# Fitting a helical minibinder to Arcve_1935

How does a small helical protein grip a surface where a bulky aromatic ring sits among acidic and basic side chains? It has to cover the ring while leaving the nearby charges with partners or with water. That is the problem posed by our target, the UPF0235 protein Arcve_1935 from Archaeoglobales.

Here is the target: MKIRDAIKAASNGVYISIEVTPNSKQSCVYGYNEWRKSIAVRVKAPPKGGKANAEIVELFSKIFRKKVEIVKGHTSSQKVIFVHSASPQEVESLLVKSLEK

And here is our 71-residue starting binder: SREARREAAIAELNRKLDGILQLHNEGAPKERLQREIRELYEEGRRSPALTPSDKRAFGQYLRDLFRRVSQ

Predicted complex (target, then binder):
């Protein structure tokens, strides 16, 4: 599983590429899309209205216990988030742990 | 070159995939999405420019997408 390909280091955090499936029964990280090099994510919110974006920020903030923001793809299922004050190793480890549940 | 042709093929497949995803967002009927995904799956499988690893990853992604649109 090449989760590291979805993670890009920056000077004060990391970028993570994600792909979002809306209208789900739960909010969680559920896989990795090798073709898109993106973390697969489910959210309960519908695709429109901004609620999915808020749910994504909340989900990842809880997983990483860090400040998270969406930096690209606000209106797309393909998004990039930024996790402040995090290392690639820290983020990869927590994503792997999330996938094992 | 071979790598350039591979990259061009990947880009073309992704343009078609993005079209399918847009149709899904617009509420296209499930049967249409399923048909378009199957056609794209065949296109990827037959591509002379993709490596076996590319075909495996693309096929896995499309199988997952097929499942998602079928729910």
């Amino acid at each position: 599983m090449k989760i590291r390909d979805a993670i890009k280091a920056a000077s004060n955090g990391v970028y993570i590429s994600i792909e979002v499936t809306p209208n789900s029964k739960q909010s969680c990280v559920y896989g990795y899309n090798e073709w898109r090099k993106s973390i697969a994510v489910r959210v309960k919110a519908p695709p429109k209205g901004g609620k999915a974006n808020a749910e994504i920020v909340e989900l990842f903030s809880k997983i990483f216990r860090k400040k998270v923001e969406i930096v690209k793809g606000h209106t797309s299922s393909q998004k990039v988030i930024f996790v402040h004050s995090a290392s690639p190793q820290e983020v990869e480890s927590l994503l792997v742990k999330s996938l094992e549940k | 070159s071979r790598e350039a042709r591979r990259e061009a093929a990947i880009a073309e497949l992704n343009r078609k995939l993005d079209g399918i995803l847009q149709l899904h967002n617009e509420g296209a009927p499930k049967e249409r999405l399923q048909r378009e995904i199957r056609e794209l799956y065949e296109e990827g499988r037959r591509s002379p420019a993709l490596t076996p690893s590319d075909k495996r990853a693309f096929g896995q992604y499309l199988r997952d997408l097929f499942r998602r649109v079928s729910q």

Every structure here is modeled, so take each effect on binding as a prediction rather than a measurement. Each mutant makes one replacement in the binder and is compared with the running best, initially this starting design.

## 1. Leucine 17 to glutamate

We begin in helix 1, where leucine 17 to glutamate is predicted to be strongly deleterious. Leu17 rests against the target's Arg36, but the mutant cannot be placed reliably on the target. Perhaps a charge is poorly tolerated here, even near an arginine.

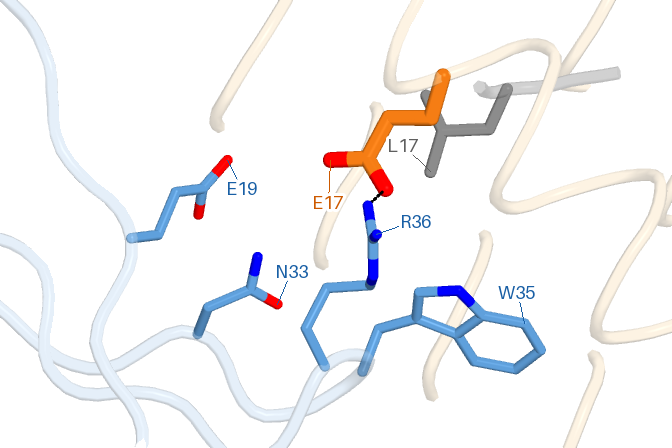
Leucine 17 to glutamate, with the old side chain gray, the new one orange, and target Glu19, Asn33, Trp35 and Arg36 blue. In every panel, a dashed line is a polar contact in that particular model; the discussion ignores those that don't recur across predictions.

## 2. Tyrosine 61 to arginine

In helix 3, tyrosine 61 to arginine is far inferior by the score. Tyr61 hydrogen-bonds to target Glu19 and lies against Glu19, Asn33, Trp35 and Arg36. With arginine, no convincing complex emerges, probably because a flexible cation cannot stand in for that broad ring.

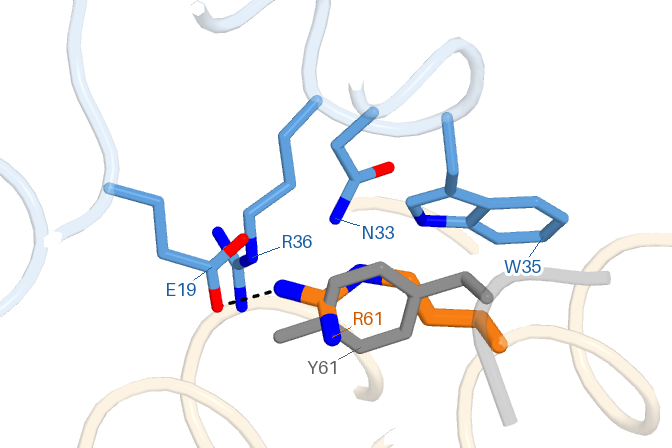
Tyrosine 61 to arginine, beside target Glu19, Asn33, Trp35 and Arg36.

## 3. Glutamine 60 to arginine

Next door, glutamine 60 to arginine is predicted to be beneficial. Glutamine has no lasting partner on the target, whereas the longer, positive arginine forms a salt bridge with Glu34, the likely source of the gain. Binder Asp64 also gains a hydrogen bond to target Tyr30, although some packing on target Trp35 is lost. We carry Arg60 forward.

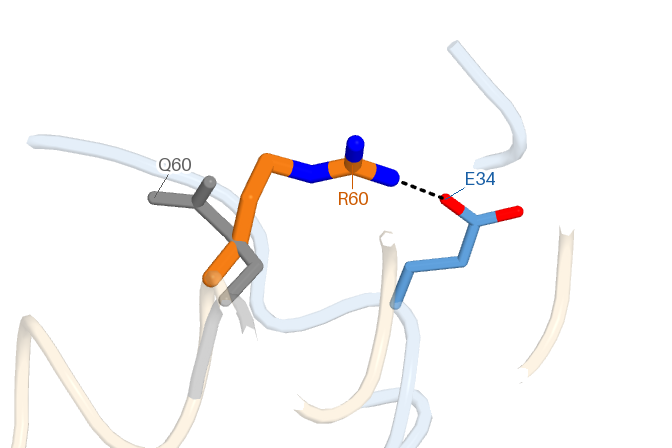
Glutamine 60 to arginine, beside target Glu34.

## 4. Histidine 24 to tyrosine

Histidine 24 to tyrosine, in helix 1, is predicted to be neutral. Histidine makes no consistent target contact, and tyrosine only grazes target Thr21, while the Asp64 bond to target Tyr30 disappears. We keep histidine.

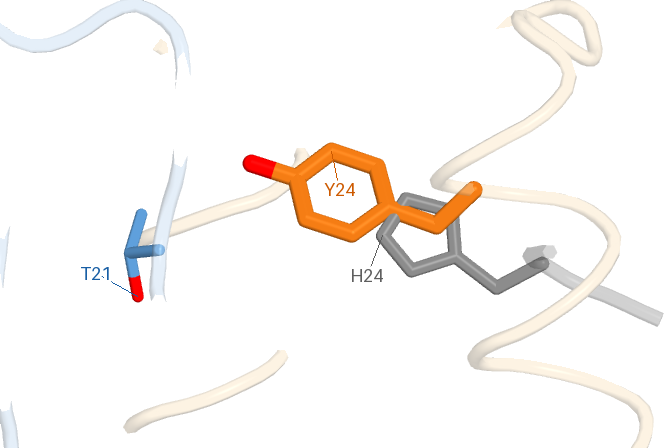
Histidine 24 to tyrosine, near target Thr21.

## 5. Isoleucine 10 to valine

Trimming isoleucine 10 to valine in helix 1 leaves the score about level. Both branched hydrocarbons sit against target Trp35, so the extra carbon seems dispensable. The running best retains isoleucine.

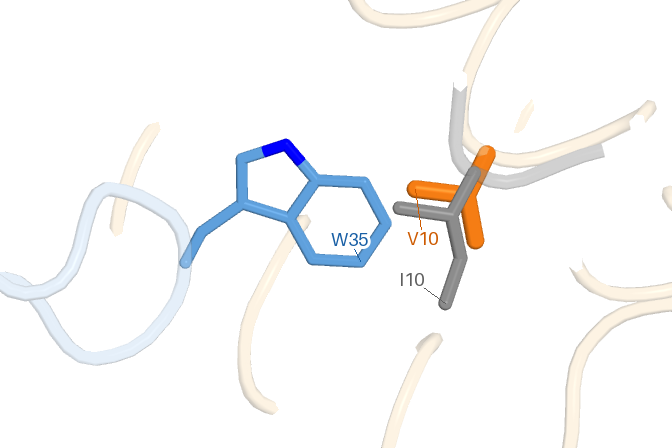
Isoleucine 10 to valine, beside target Trp35.

## 6. Asparagine 14 to histidine

One turn along, asparagine 14 to histidine is inferior by the score. Asparagine hydrogen-bonds to target Trp35. Histidine bonds to that residue's backbone and to Arg36, and leans on both, but the binder's Ala57, Asp64 and Arg68 each lose a contact. The ring's local gains may come at the expense of helix 3.

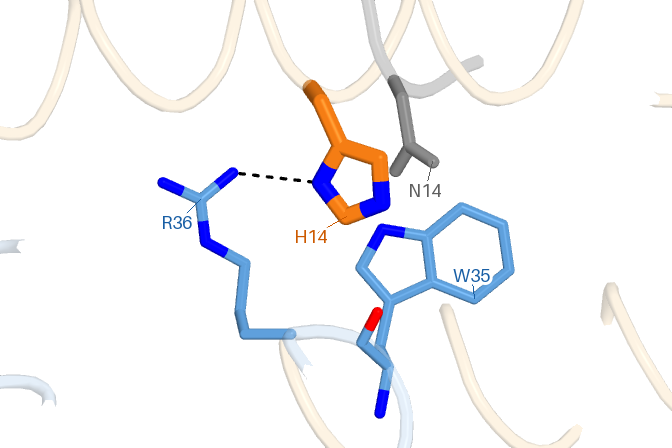
Asparagine 14 to histidine, with target Trp35 and Arg36.

## 7. Histidine 24 to isoleucine

Changing histidine 24 to isoleucine is predicted to be deleterious. Neither residue engages the target consistently. Binder Arg68 loses its packing against target Glu19, but that also happens in the neutral tyrosine mutant, so the contacts leave this unexplained.

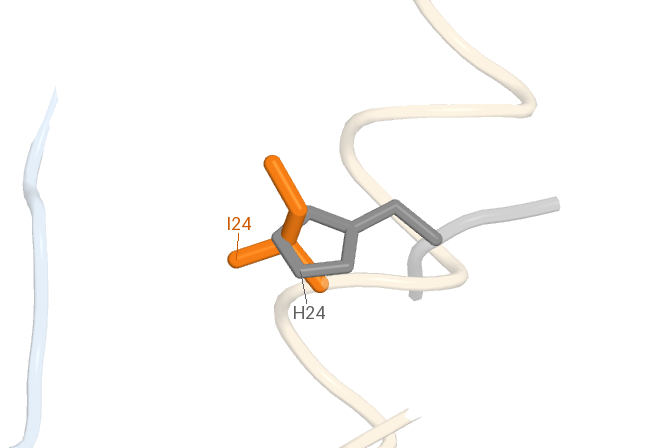
Histidine 24 to isoleucine, with no target residue close enough to draw.

## 8. Aspartate 18 to glutamate

Aspartate 18 to glutamate, in helix 1, comes out about even by the score. Either carboxylate forms a salt bridge with target Arg36, suggesting some latitude in length. Aspartate stays.

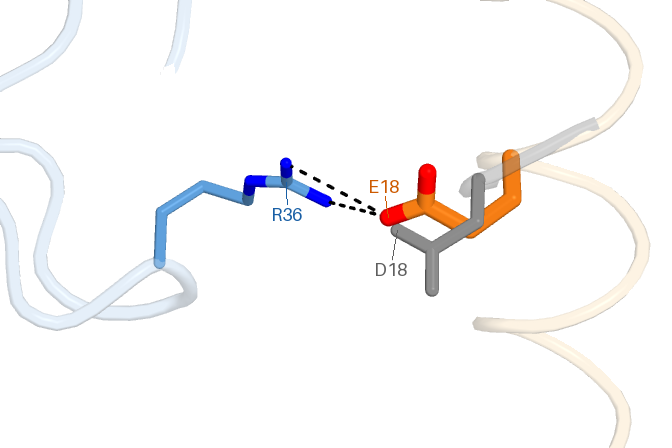
Aspartate 18 to glutamate, beside target Arg36.

## 9. Glutamine 34 to arginine

Over in helix 2, glutamine 34 to arginine is superior by the score. Neither side chain holds a contact with the target. Elsewhere, binder Asn25 settles against target Pro47, and binder Arg68 loses packing on target Glu19. The benefit is presumably indirect, and Arg34 joins the running best.

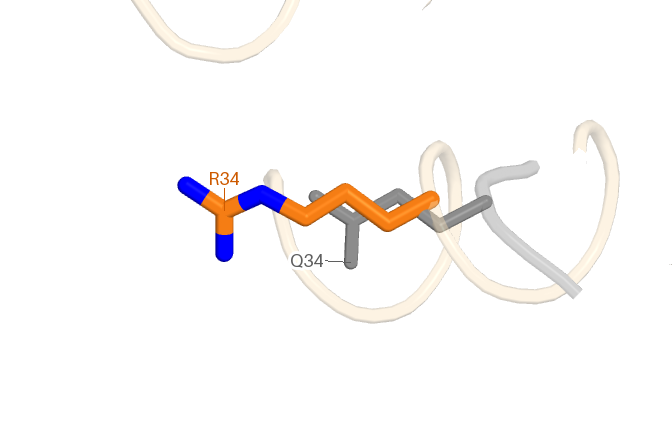
Glutamine 34 to arginine, with no target residue in drawing range.

## 10. Aspartate 18 to phenylalanine

Aspartate 18 to phenylalanine is predicted to be severely deleterious. The ring lies against target Arg36, but the salt bridge is gone, as is the contact with target Pro47. Since glutamate is tolerated, negative charge appears to be what matters here.

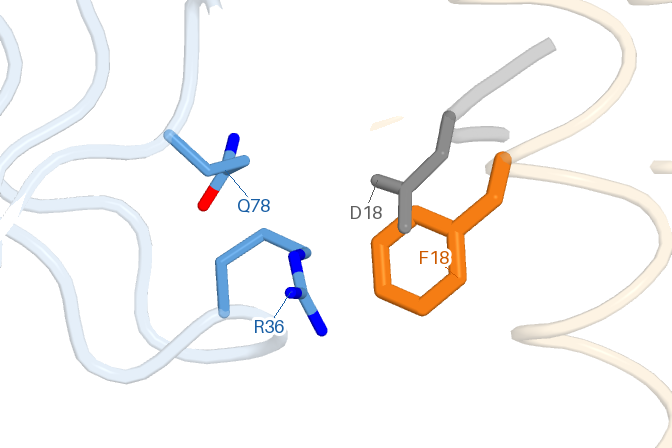
Aspartate 18 to phenylalanine, with target Arg36 and Gln78.

## 11. Arginine 68 to histidine

Back in helix 3, arginine 68 to histidine is far inferior by the score. Arginine makes a salt bridge with target Glu19 and a hydrogen bond to target Thr21. Histidine, shorter and mostly uncharged, merely brushes Thr21.

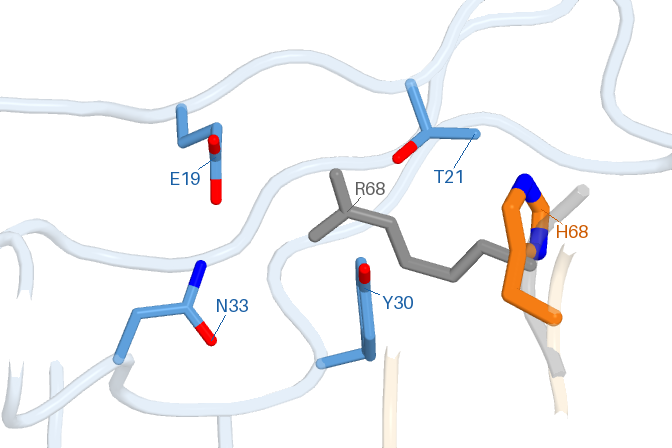
Arginine 68 to histidine, with target Glu19, Thr21, Tyr30 and Asn33.

## 12. Arginine 68 to asparagine

For arginine 68 to asparagine, the prediction is again strongly deleterious. The links to target Glu19 and Thr21 vanish, and nothing stable replaces them. A small amide apparently lacks the necessary reach and charge.

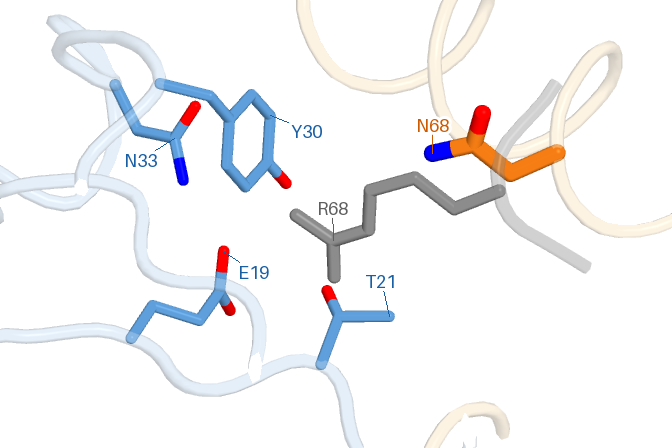
Arginine 68 to asparagine, with target Glu19, Thr21, Tyr30 and Asn33.

## 13. Arginine 68 to isoleucine

Arginine 68 to isoleucine is inferior by the score, though less drastically. It too gives up both polar links, but it rests on target Tyr30. That hydrophobic contact may recover part of the loss.

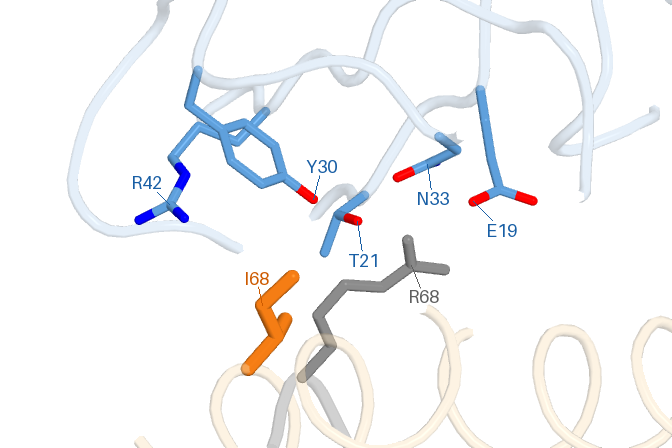
Arginine 68 to isoleucine, with target Glu19, Thr21, Tyr30, Asn33 and Arg42.

## 14. Asparagine 14 to aspartate

Asparagine 14 to aspartate is predicted to be highly deleterious. Asn14 now touches target Arg36 as well as bonding to Trp35. Aspartate keeps a bond to Trp35 and adds a salt bridge to Arg36, while the contact with target Pro47 lapses. This hardly explains so large a drop; one possibility is the cost of stripping water from a carboxylate.

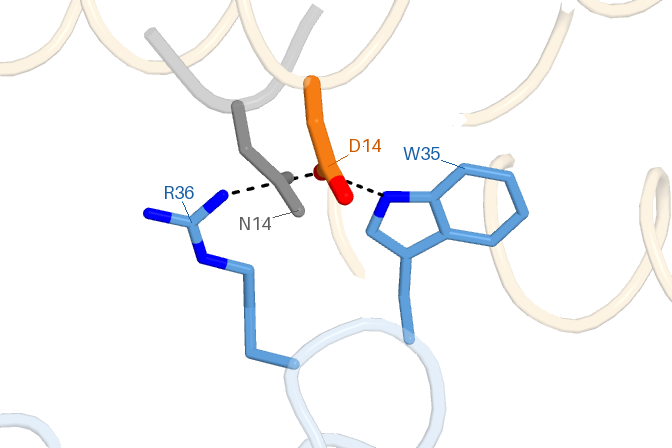
Asparagine 14 to aspartate, beside target Trp35 and Arg36.

## 15. Leucine 21 to phenylalanine

Leucine 21 to phenylalanine, in helix 1, gives an inferior score. Leucine meets target Ser77, and phenylalanine reaches target Glu19 as well. The ring might crowd that carboxylate, which the binder's Tyr61 and Arg68 already engage.

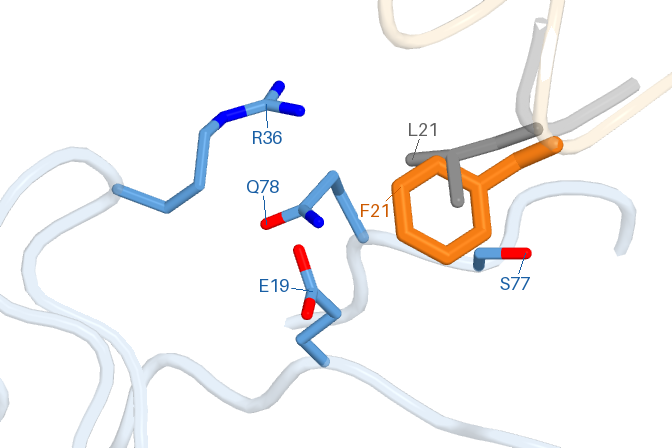
Leucine 21 to phenylalanine, with target Glu19, Arg36, Ser77 and Gln78.

## 16. Asparagine 14 to isoleucine

By the score, asparagine 14 to isoleucine is far inferior. The model finds no dependable binding arrangement. A branched hydrocarbon cannot reproduce the amide's hydrogen bond to target Trp35, and together with histidine and aspartate, it suggests a need for something small, polar and uncharged.

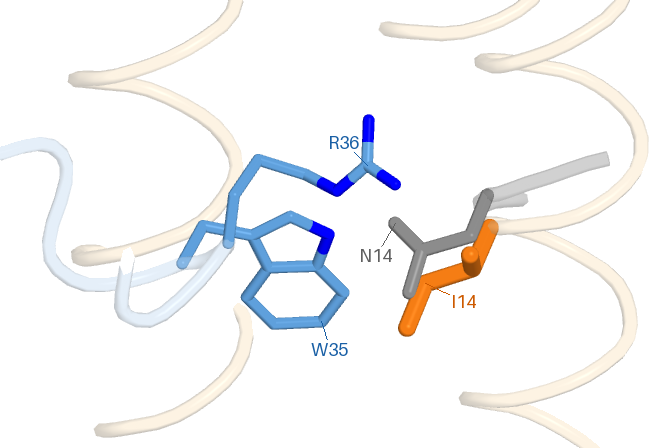
Asparagine 14 to isoleucine, near target Trp35 and Arg36.

## 17. Tyrosine 41 to glutamate

In helix 2, tyrosine 41 to glutamate is predicted to be beneficial. Neither residue has a persistent target partner, so the contacts offer no explanation. Glutamate may favor the binder's own helix or its charge balance. We carry Glu41 forward.

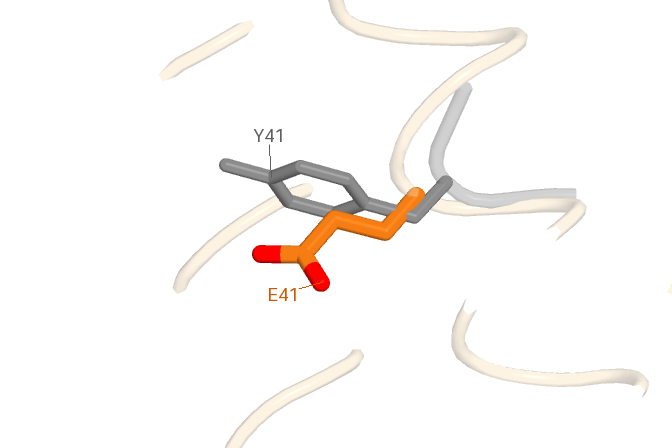
Tyrosine 41 to glutamate, with no target residue near enough to show.

## 18. Leucine 17 to glutamate

On this running best, leucine 17 to glutamate is once more far inferior by the score. Leucine now only skims target Trp35 and Arg36. Glutamate pairs with Arg36 but also approaches target Glu19, and that repulsion plausibly outweighs the salt bridge.

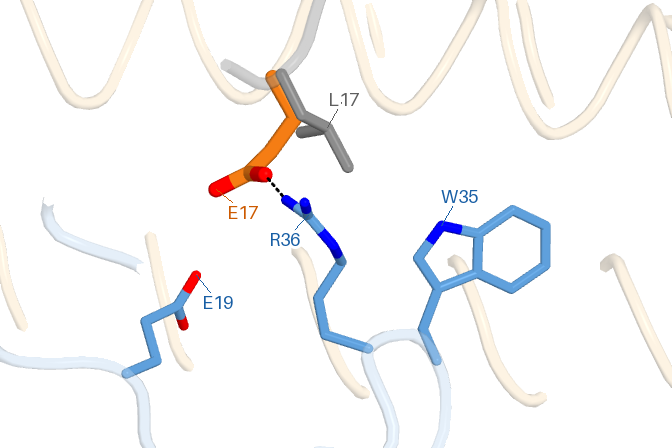
Leucine 17 to glutamate, with target Glu19, Trp35 and Arg36.

## 19. Leucine 17 to phenylalanine

Leucine 17 to phenylalanine is predicted to be strongly deleterious. The ring makes only glancing contact with target Glu19 and Arg36. Although Arg36 gains hydrogen bonds elsewhere, the binder's Leu21 and Asn25 both let go of target Ser77. The added bulk may shift helix 1.

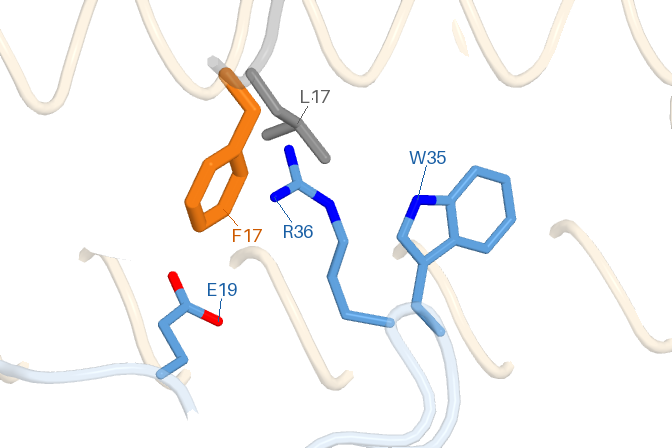
Leucine 17 to phenylalanine, with target Glu19, Trp35 and Arg36.

## What this target wants

The best design overall combines glutamine 60 to arginine, glutamine 34 to arginine and tyrosine 41 to glutamate. By the score, it is far superior to the start, and its interface is modeled with confidence.

Here is its sequence: SREARREAAIAELNRKLDGILQLHNEGAPKERLRREIRELEEEGRRSPALTPSDKRAFGRYLRDLFRRVSQ

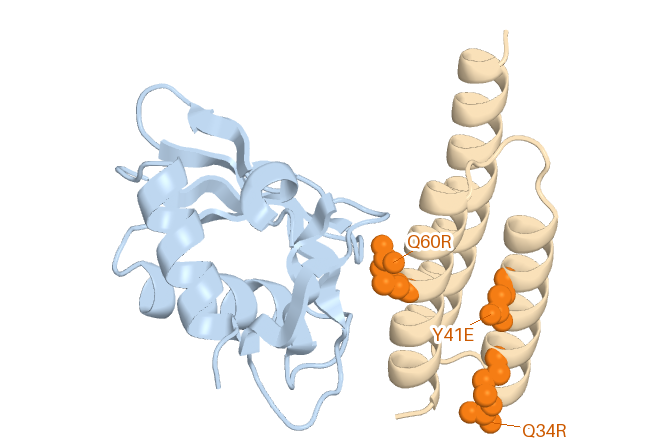
The final complex, with the target pale blue, the binder pale orange, and side chains that differ from the start as orange spheres.

The predictions favor a binder that surrounds target Trp35 with hydrophobic side chains, here Ile10, Leu13, Leu50, Phe58 and Tyr61, whose hydroxyl can also bond to target Glu19. Around that patch they favor complementary charges: an acid at binder position 18 for target Arg36, and arginines at 60 and 68 for target Glu34 and Glu19, respectively. The binder's Asn14, Asn25 and Asp64 add hydrogen bonds to target Trp35, Ser77 and Tyr30, in that order. Away from the interface, Arg34 and Glu41 in helix 2 are preferred, for uncertain reasons.

The same predictions argue for keeping the binder's neutral amide at 14 and its leucines at 17 and 21. They disfavor acids at 14 and 17, phenylalanine at 17, 18 and 21, and giving up Tyr61 or Arg68. At this site, an added contact, even a salt bridge, has to be weighed against what it disturbs.